# Editing a minibinder against a cis-CaaD-like tautomerase

The surface covered by the binder combined helices rich in glutamate and glutamine with neighbouring loops and the target's N-terminus. The target was a tautomerase cis-CaaD-like domain-containing protein from Gammaproteobacteria, and the 65-residue minibinder met it with its second and third helices and its C-terminal tail. All structures and binding effects here were computed rather than measured, and may be mistaken.

Target sequence: MPTYTVTVANLSLSPQQKSQIAEAITAAHNAQTGAPRFFAQVLFSAANQGDHFVGGRANTAPQVYVHGLVREGRSIEIKQGLMSQMLEEIAHIVEITAEDVWIYLQDIPATQMIEFGRFLPAPGEEAEWEKGISPEKRASLPK

Starting binder: SRFDKYWEELKRLADEKGPKTHEEVVIVVRRFAKRVFGKVPREFYKFGSAFSHAYSEEKGLPYQA

Structure prediction before any mutation:
């Protein structure tokens, strides 16, 4: 049920790198939580040239920033495992040092999340909740 | 993979720990990797995922999306 936004500054991602990063993030979430892969959404954005600042100064070095919105209730150990896996895979795919990849996870209560037109279920009720997704929409989703 | 030789050892360890959820299996696997290799090698994640899913499916363990 997560949404990840990957923002880059001072580098360009190829379509293949975007596909590889989206796969790596989806695989990390699936691996750590056991949740079906179609729950993971990944979006890409880029800061325009000259729009990245660190310490109040213009920055020209590469940066990858991942902002993950995740449903609250996961243990810190699982969240740190998720972040560590994403860090290593993204740094590898982009061919940059891990120091230039920043990852922040933000917990959201399920009652403040809507997916497929419906409020999210309580933790552990996902399999039954999934049955409420229309057959047409479900058929369009990867497993 | 070069990690396949650890499958049975991991299964014995997981049986001993008695995880009740998929996430608890993942914690067992991650701690095993840190103990054996000093860290979780990047190449280990695919193997670790395959084990955790197979174990969770066999035991009927729940997940939380």
């Amino acid at each position: 049920m997560p949404t990840y936004t990957v923002t880059v500054a001072n580098l360009s991602l190829s379509p293949q790198q975007k596909s590889q990063i989206a796969e790596a993030i989806t695989a990390a979430h699936n691996a750590q939580t056991g949740a079906p892969r179609f729950f993971a959404q990944v979006l890409f954005s880029a800061a325009n040239q000259g729009d990245h600042f660190v310490g109040g100064r213009a920055n020209t070095a590469p940066q990858v920033y991942v902002h993950g919105l995740v449903r609250e209730g996961r243990s810190i150990e699982i969240k740190q495992g998720l972040m560590s896996q994403m860090l290593e895979e993204i740094a590898h795919i982009v061919e940059i040092t891990a120091e230039d990849v920043w990852i922040y996870l933000q917990d959201i209560p399920a009652t403040q999340m809507i997916e497929f037109g419906r409020f999210l279920p309580a933790p552990g009720e996902e399999a039954e909740w999934e049955k409420g997704i229309s057959p047409e929409k479900r058929a369009s989703l990867p497993k | 993979s070069r990690f396949d030789k650890y499958w049975e050892e991991l299964k014995r360890l997981a049986d001993e720990k008695g995880p009740k959820t998929h996430e608890e299996v993942v914690i067992v696997v991650r701690r095993f990797a840190k103990r054996v290799f000093g860290k979780v090698p990047r190449e280990f994640y695919k193997f670790g995922s395959a084990f955790s899913h197979a174990y969770s499916e066999e035991k009927g363990l729940p997940y939380q999306a």

A script chose the edits and applied them to the parent, meaning the best design up to that point. Edited positions always belong to the binder.

1. Ile27→Tyr + Tyr63→Leu was predicted to diminish binding. In the parent, Ile27 on helix 2 lay against the target's Glu77 and Ile78, while Tyr63 in the tail covered target Gly34, Ala35, Pro36 and Glu126. The variant could not be placed reliably, so its contacts were unknown. Crowding at the helix or loss of the tail's broad ring may have been responsible.

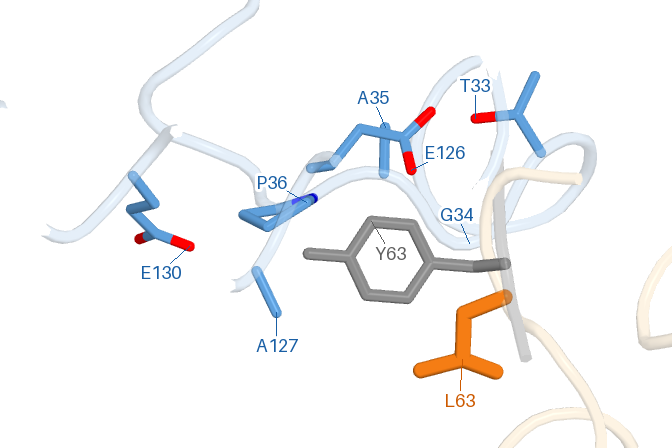
Tyr63→Leu near target Gly34, Pro36 and Glu126, with the old side chain gray, the new one orange and target residues blue. Throughout, dashed lines are the polar contacts of just the one model drawn; the discussion ignores those that don't recur across predictions.

2. With Arg42→His + Gln64→Met + Ala65→Leu, predicted affinity fell. Arg42 on helix 3 had formed a salt bridge with target Glu89, whereas the shorter, mostly neutral histidine only grazed Glu88 and Glu89. In the tail, Met64 traded target Pro123 for Arg71, and Leu65 traded target Met1 for Pro121 and Trp129. Both kept their backbone hydrogen bonds. The lost charge pair was a plausible cause, though it was not tested alone.

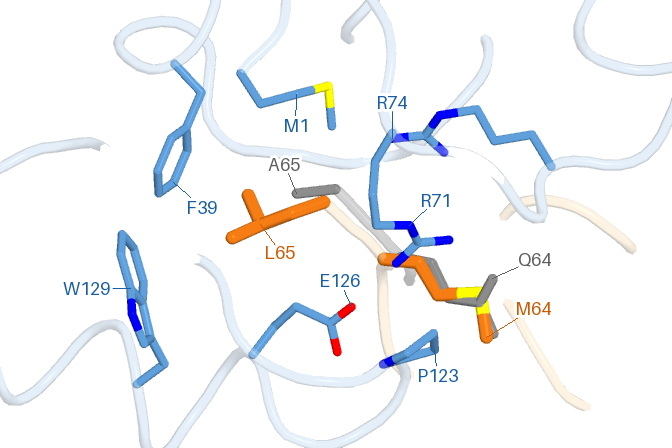
Ala65→Leu and Gln64→Met among target Met1, Phe39, Arg71, Pro123 and Trp129.

3. The calculation strongly disfavored Ile27→Gln + His53→Asn + Ala65→Val. The edits replaced a nonpolar contact with target Glu77 and Ile78, shortened the helix 3 residue that hydrogen-bonded to target Asn30, and added a branched group where the tail met target Met1 and Phe39. No dependable complex emerged to show which mattered most.

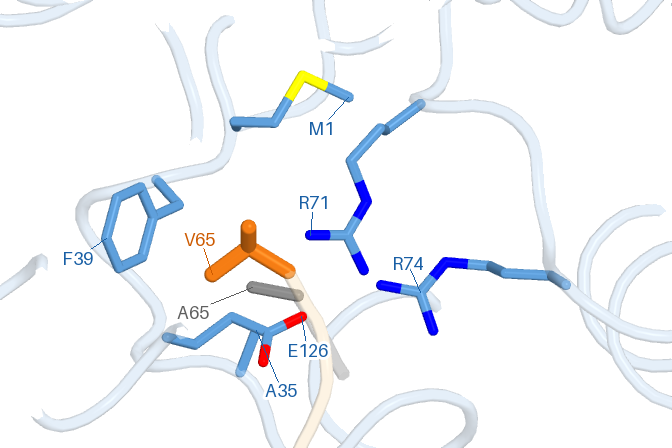
Ala65→Val beside target Met1, Phe39 and Glu126.

4. Ala65→Ser left predicted affinity about the same, and the parent was kept. The binder's last residue lost contact with target Phe39 but still touched Met1 and Glu126, and its backbone still hydrogen-bonded to target Arg74 and Glu126. This suggested that the main chain did much of the work here.

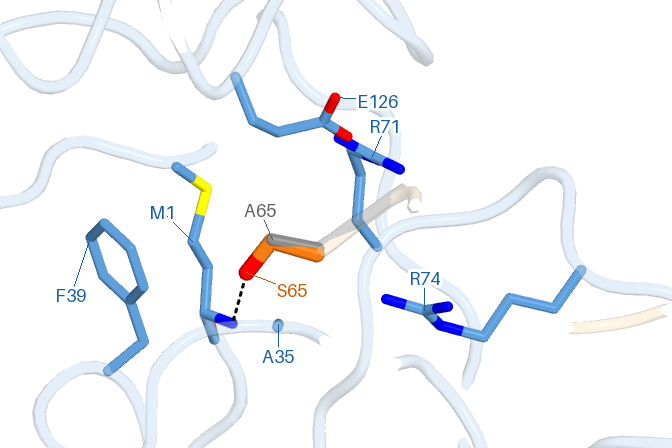
Ala65→Ser with target Met1, Phe39, Arg74 and Glu126.

5. Val26→Met + Ala65→Tyr made little difference to the modelled interaction and was not adopted. On helix 2, Met26 stayed against target Gln32 but exchanged Ile78 for Ala31. Tyr65 reached target Ala35 and Pro36 and hydrogen-bonded to Glu130. However, binder Tyr63 lost its hold on that same alanine and proline, and binder His22 lost its bond to target Gly34, so gains and losses may have cancelled.

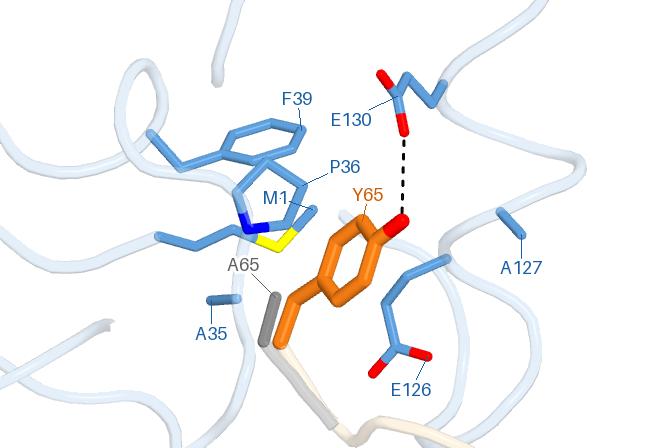
Ala65→Tyr near target Ala35, Pro36, Phe39 and Glu130.

6. The modelled interaction got weaker with Glu23→Gly + Val26→Gln + Arg42→Tyr. In the parent, Glu23 on helix 2 paired with target Arg74, Val26 touched target Gln32 and Ile78, and Arg42 paired with target Glu89. The variant's placement was uncertain, but removing both charges probably hurt, and glycine also tends to destabilize helices.

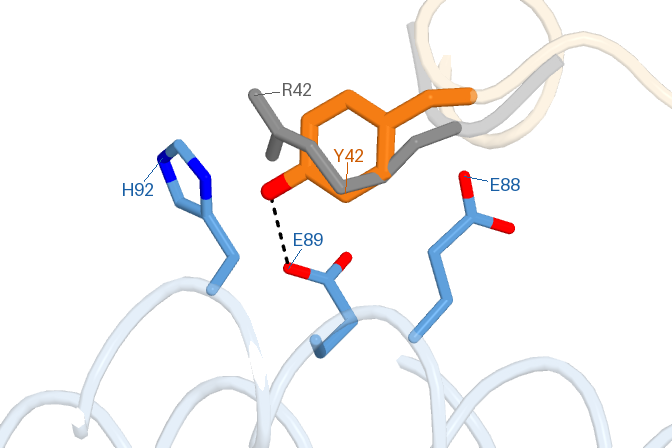
Arg42→Tyr facing target Glu88, Glu89 and His92.

7. Ala65→Glu was predicted to leave binding essentially unchanged, so the parent stayed. Glutamate added a salt bridge with target Arg74 and hydrogen bonds involving target Met1, His29 and Arg71. These contacts alone did not explain the flat result. The cost of stripping water from a carboxylate may have offset them.

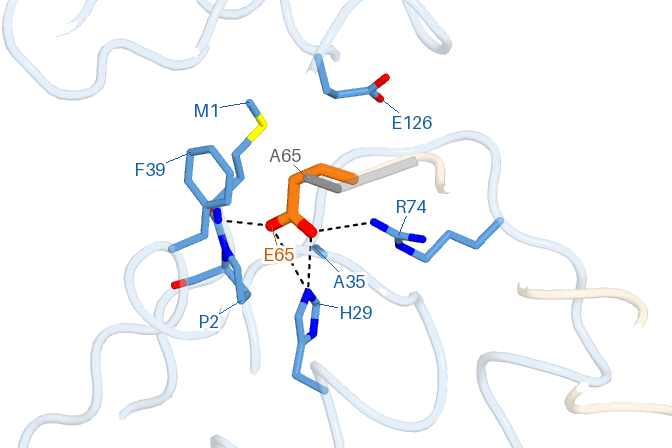
Ala65→Glu among target Met1, His29, Arg74 and Glu126.

8. Tyr45→Gln was neither favored nor disfavored by the calculation, and was set aside. The tyrosine on helix 3 had rested on target Gln85 and Glu88. Glutamine kept only Gln85, and binder Arg42 also lost contact with Glu88. Packing against that target glutamate therefore seemed dispensable.

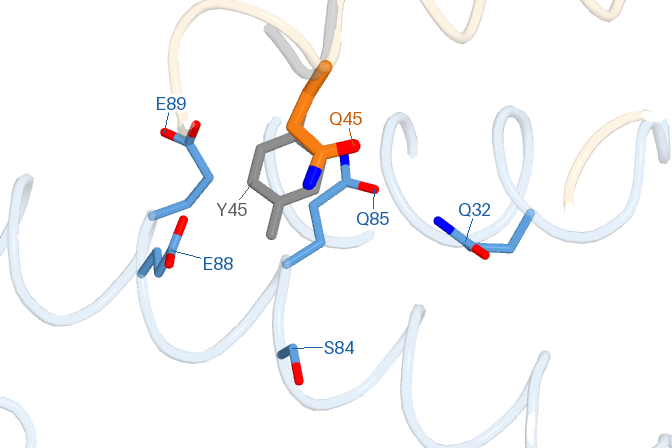
Tyr45→Gln opposite target Gln85, Glu88 and Glu89.

9. For Val26→Ile + Ile27→Val + Arg30→His, predicted affinity fell. All three positions lay on helix 2, where Val26 and Ile27 had shared target Ile78, and Arg30 had touched target Gly81 and hydrogen-bonded to the backbone of Glu77. Reshaping this face may have spoiled its fit, but the modelled complex was too uncertain to show how.

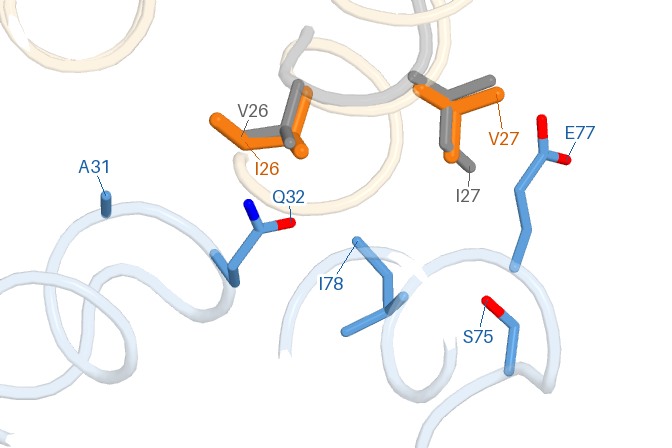
Val26→Ile and Ile27→Val beside target Gln32, Glu77 and Ile78.

10. Tyr45→Leu was predicted to diminish binding. Like glutamine, leucine touched only target Gln85, but this time binder Arg42 lost its packing against target Glu89. Since glutamine had been tolerated, losing the ring was an insufficient explanation. A branched aliphatic group perhaps suited this polar patch less well than a flat ring or an amide.

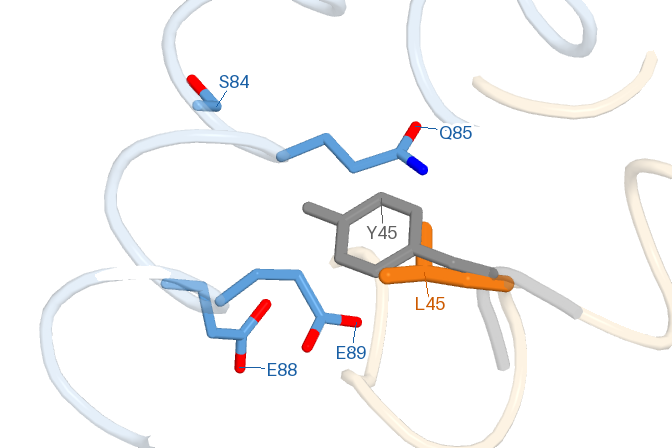
Tyr45→Leu near target Ser84, Gln85, Glu88 and Glu89.

11. Arg30→Lys + Ser49→Pro weakened the modelled interaction. Arg30 had bonded to the backbone of target Glu77, and Ser49 had sat against target Ala31. The variant had no reliable binding geometry. Proline lacks a backbone NH and could have distorted helix 3, although its effect could not be separated from that of the lysine.

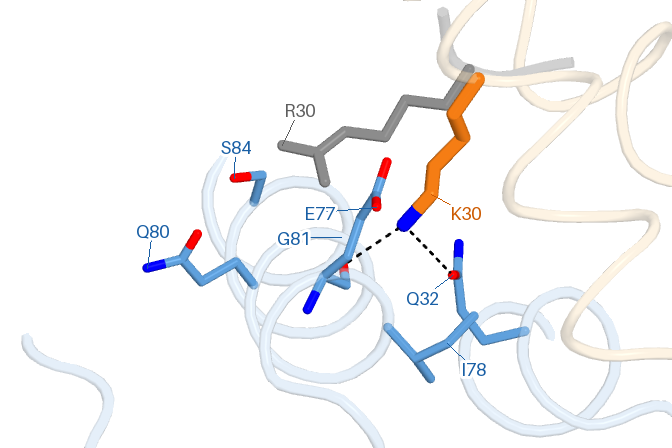
Arg30→Lys with target Gln32, Glu77 and Gly81.

12. With Glu23→His + Tyr45→Ala + His53→Thr, predicted affinity fell sharply. The original side chains had supplied a salt bridge to target Arg74, packing against target Gln85 and Glu88, and hydrogen bonds to target Asn30, respectively. New contacts could not be assigned with confidence. Disturbing both interface helices at once probably accounted for the size of the drop.

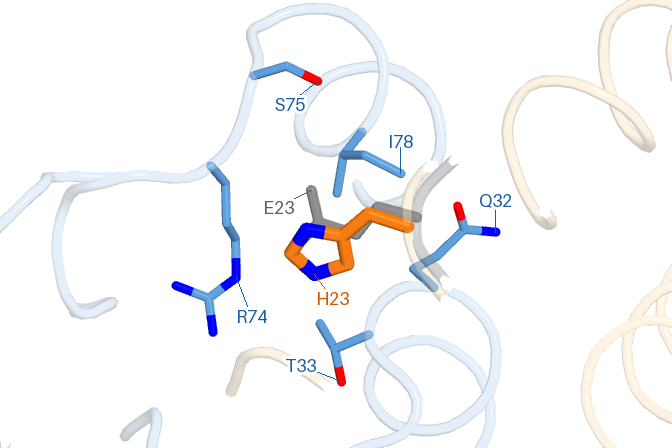
Glu23→His beside target Arg74, Ser75 and Ile78.

13. Tyr45→Phe + Gln64→Ser was predicted to boost binding, and the variant became the parent. Phe45 kept target Gln85 and Glu88 and added Glu89. Ser64 gave up target Pro123, but its hydroxyl hydrogen-bonded to target Arg71 and Glu126 while its backbone still held Arg74. Binder His53 also gained contact with target Gly34. Either the ring's wider packing or the new polar bonds could have helped.

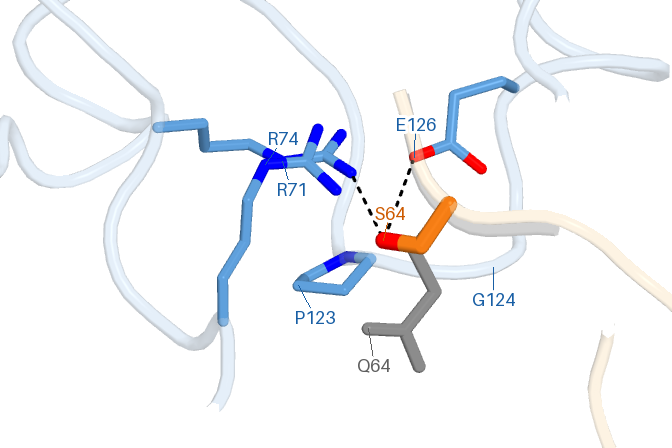
Gln64→Ser among target Arg71, Arg74, Pro123 and Glu126.

14. Against this new parent, Phe45→Tyr + His53→Phe was disfavored by the calculation. The restored tyrosine touched only target Gln85. Phe53 lay against target Asn30, Ala31 and Gly34 but lacked the ring nitrogens needed to hydrogen-bond to Asn30, a likely cost. Binder His22 also lost its bond to target Gly34, and binder Ser49 its contact with target Ala31.

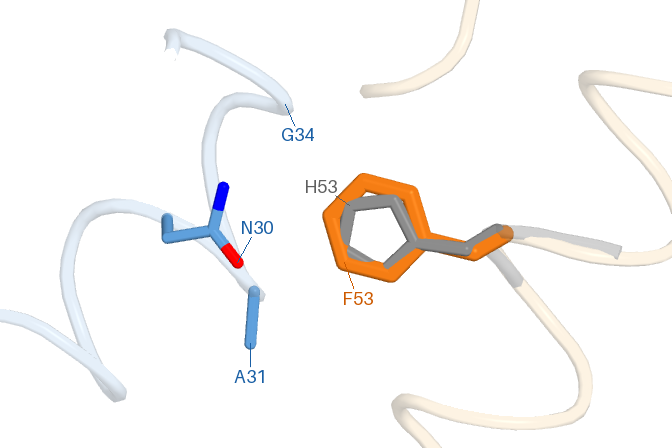
His53→Phe next to target Asn30, Ala31 and Gly34.

15. With Val26→Ala, predicted affinity rose, and the edit was carried forward. Alanine kept target Gln32 but no longer reached Ile78, and binder Arg30 lost its bond to the backbone of target Glu77. Meanwhile, binder Tyr63 gained contact with target Ala127 and a hydrogen bond to Glu130. The local losses did not explain the gain, but a smaller side chain may have let the whole binder settle differently.

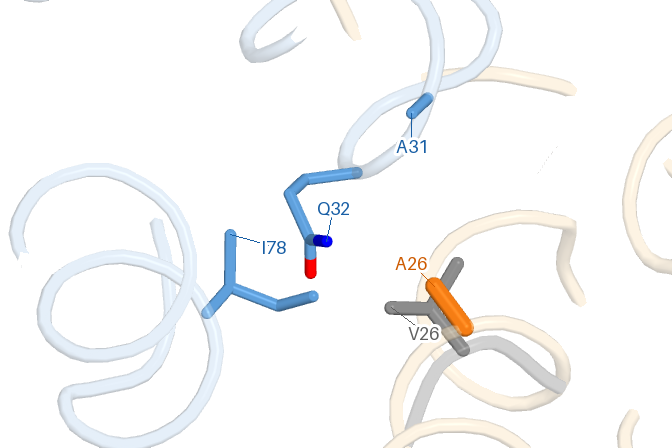
Val26→Ala facing target Ala31, Gln32 and Ile78.

16. His22→Tyr + Arg30→Asn + Ser64→Phe strengthened the modelled interaction, and all three edits were kept. On helix 2, Tyr22 spread across target Ala31 through Gly34 and hydrogen-bonded to the backbone of target Asn30 and Ala31. The binder's new Asn30 left target Gly81 and bonded to Gln32. Phe64 exchanged serine's side-chain bonds for packing against target Pro123 and Gly124, a surface well suited to a flat ring. Together these changes apparently outweighed reduced contact between binder His53 and target Asn30, and the loss of binder Tyr63's packing against target Glu126.

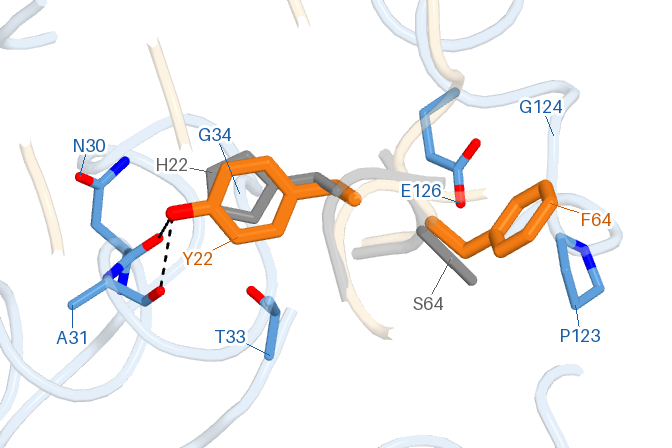
His22→Tyr and Ser64→Phe with target Asn30, Ala31, Gly34, Pro123 and Gly124.

17. Phe45→Tyr, this time alone, left predicted affinity about level, and the parent retained phenylalanine. Tyrosine again touched target Gln85 without reaching Glu88 or Glu89, so those contacts appeared to matter little. By inference, Ser64 may have driven the gain in variant 13 and Phe53 the loss in variant 14, although the parents differed.

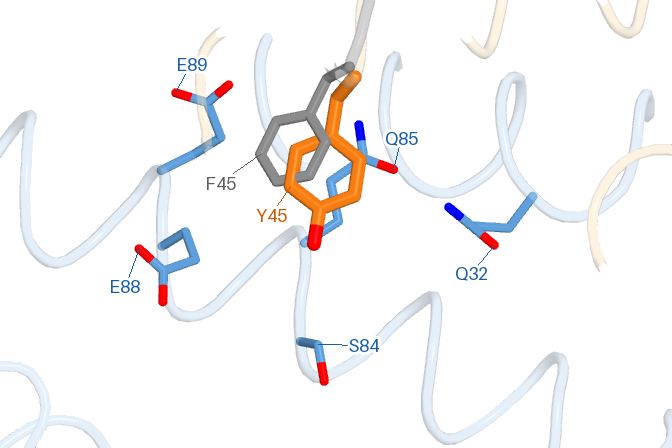
Phe45→Tyr opposite target Gln85, Glu88 and Glu89.

18. The calculation disfavored Lys39→Tyr + Ala65→Lys. Lys39, in a binder loop, had only brushed target Glu88, and tyrosine found no lasting partner. Lys65 preserved alanine's contacts, while binder Tyr63 gained a hydrogen bond to target Glu130. The contacts thus offered no clear cause. Charge might have mattered, since one lysine was removed near target Glu88 and another introduced near target Arg74.

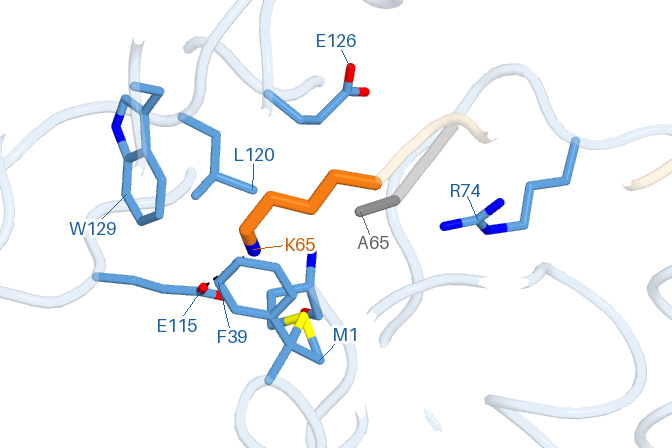
Ala65→Lys beside target Met1, Phe39, Arg74 and Glu126.

The best design overall was variant 16, which differed from the start by His22→Tyr + Val26→Ala + Arg30→Asn + Tyr45→Phe + Gln64→Phe. The calculation favored it over the starting binder by a large margin, and its interface was modelled with confidence.

Final binder: SRFDKYWEELKRLADEKGPKTYEEVAIVVNRFAKRVFGKVPREFFKFGSAFSHAYSEEKGLPYFA

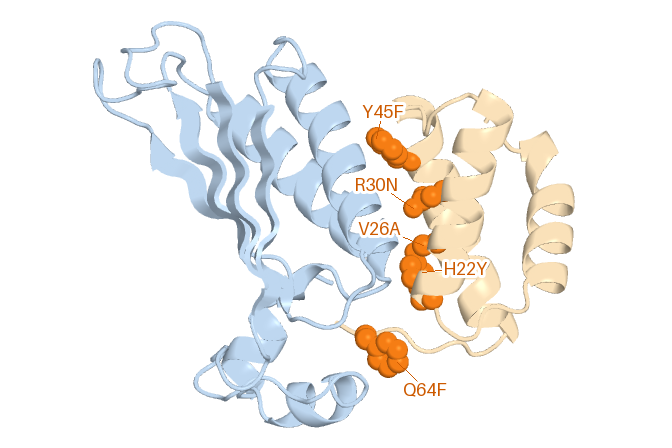
The whole final complex, with the target pale blue, the binder pale orange and side chains that differ from the start as orange spheres.

On binder helix 2, the predictions favored a small side chain at position 26, the only gain traced to a single edit. Tyrosine at 22, lying along target Ala31 to Gly34, and asparagine at 30, bonded to target Gln32, were favored as a set with phenylalanine at 64 in the tail. The best design also retained nonpolar Ile27 against target Ile78, along with complementary charges: binder Glu23, Arg31 and Arg42 paired with target Arg74, Glu77 and Glu89, respectively. None of these retained residues was tested alone.

On helix 3, the predictions accepted an aromatic ring or glutamine at position 45 but disfavored leucine. They also appeared to prefer a hydrogen-bonding histidine at 53, opposite target Asn30. In the tail, the favored arrangement placed rings at 63 and 64 against the target's glycine- and proline-containing loops, with the binder backbone bonded to target Arg74 and Glu126. Alanine sufficed at 65, where extra contacts brought no predicted benefit.

The changes to avoid, judging from combined edits only, were removing the salt bridges at binder positions 23 and 42, replacing Ile27 or His53, and putting glycine or proline into the interface helices.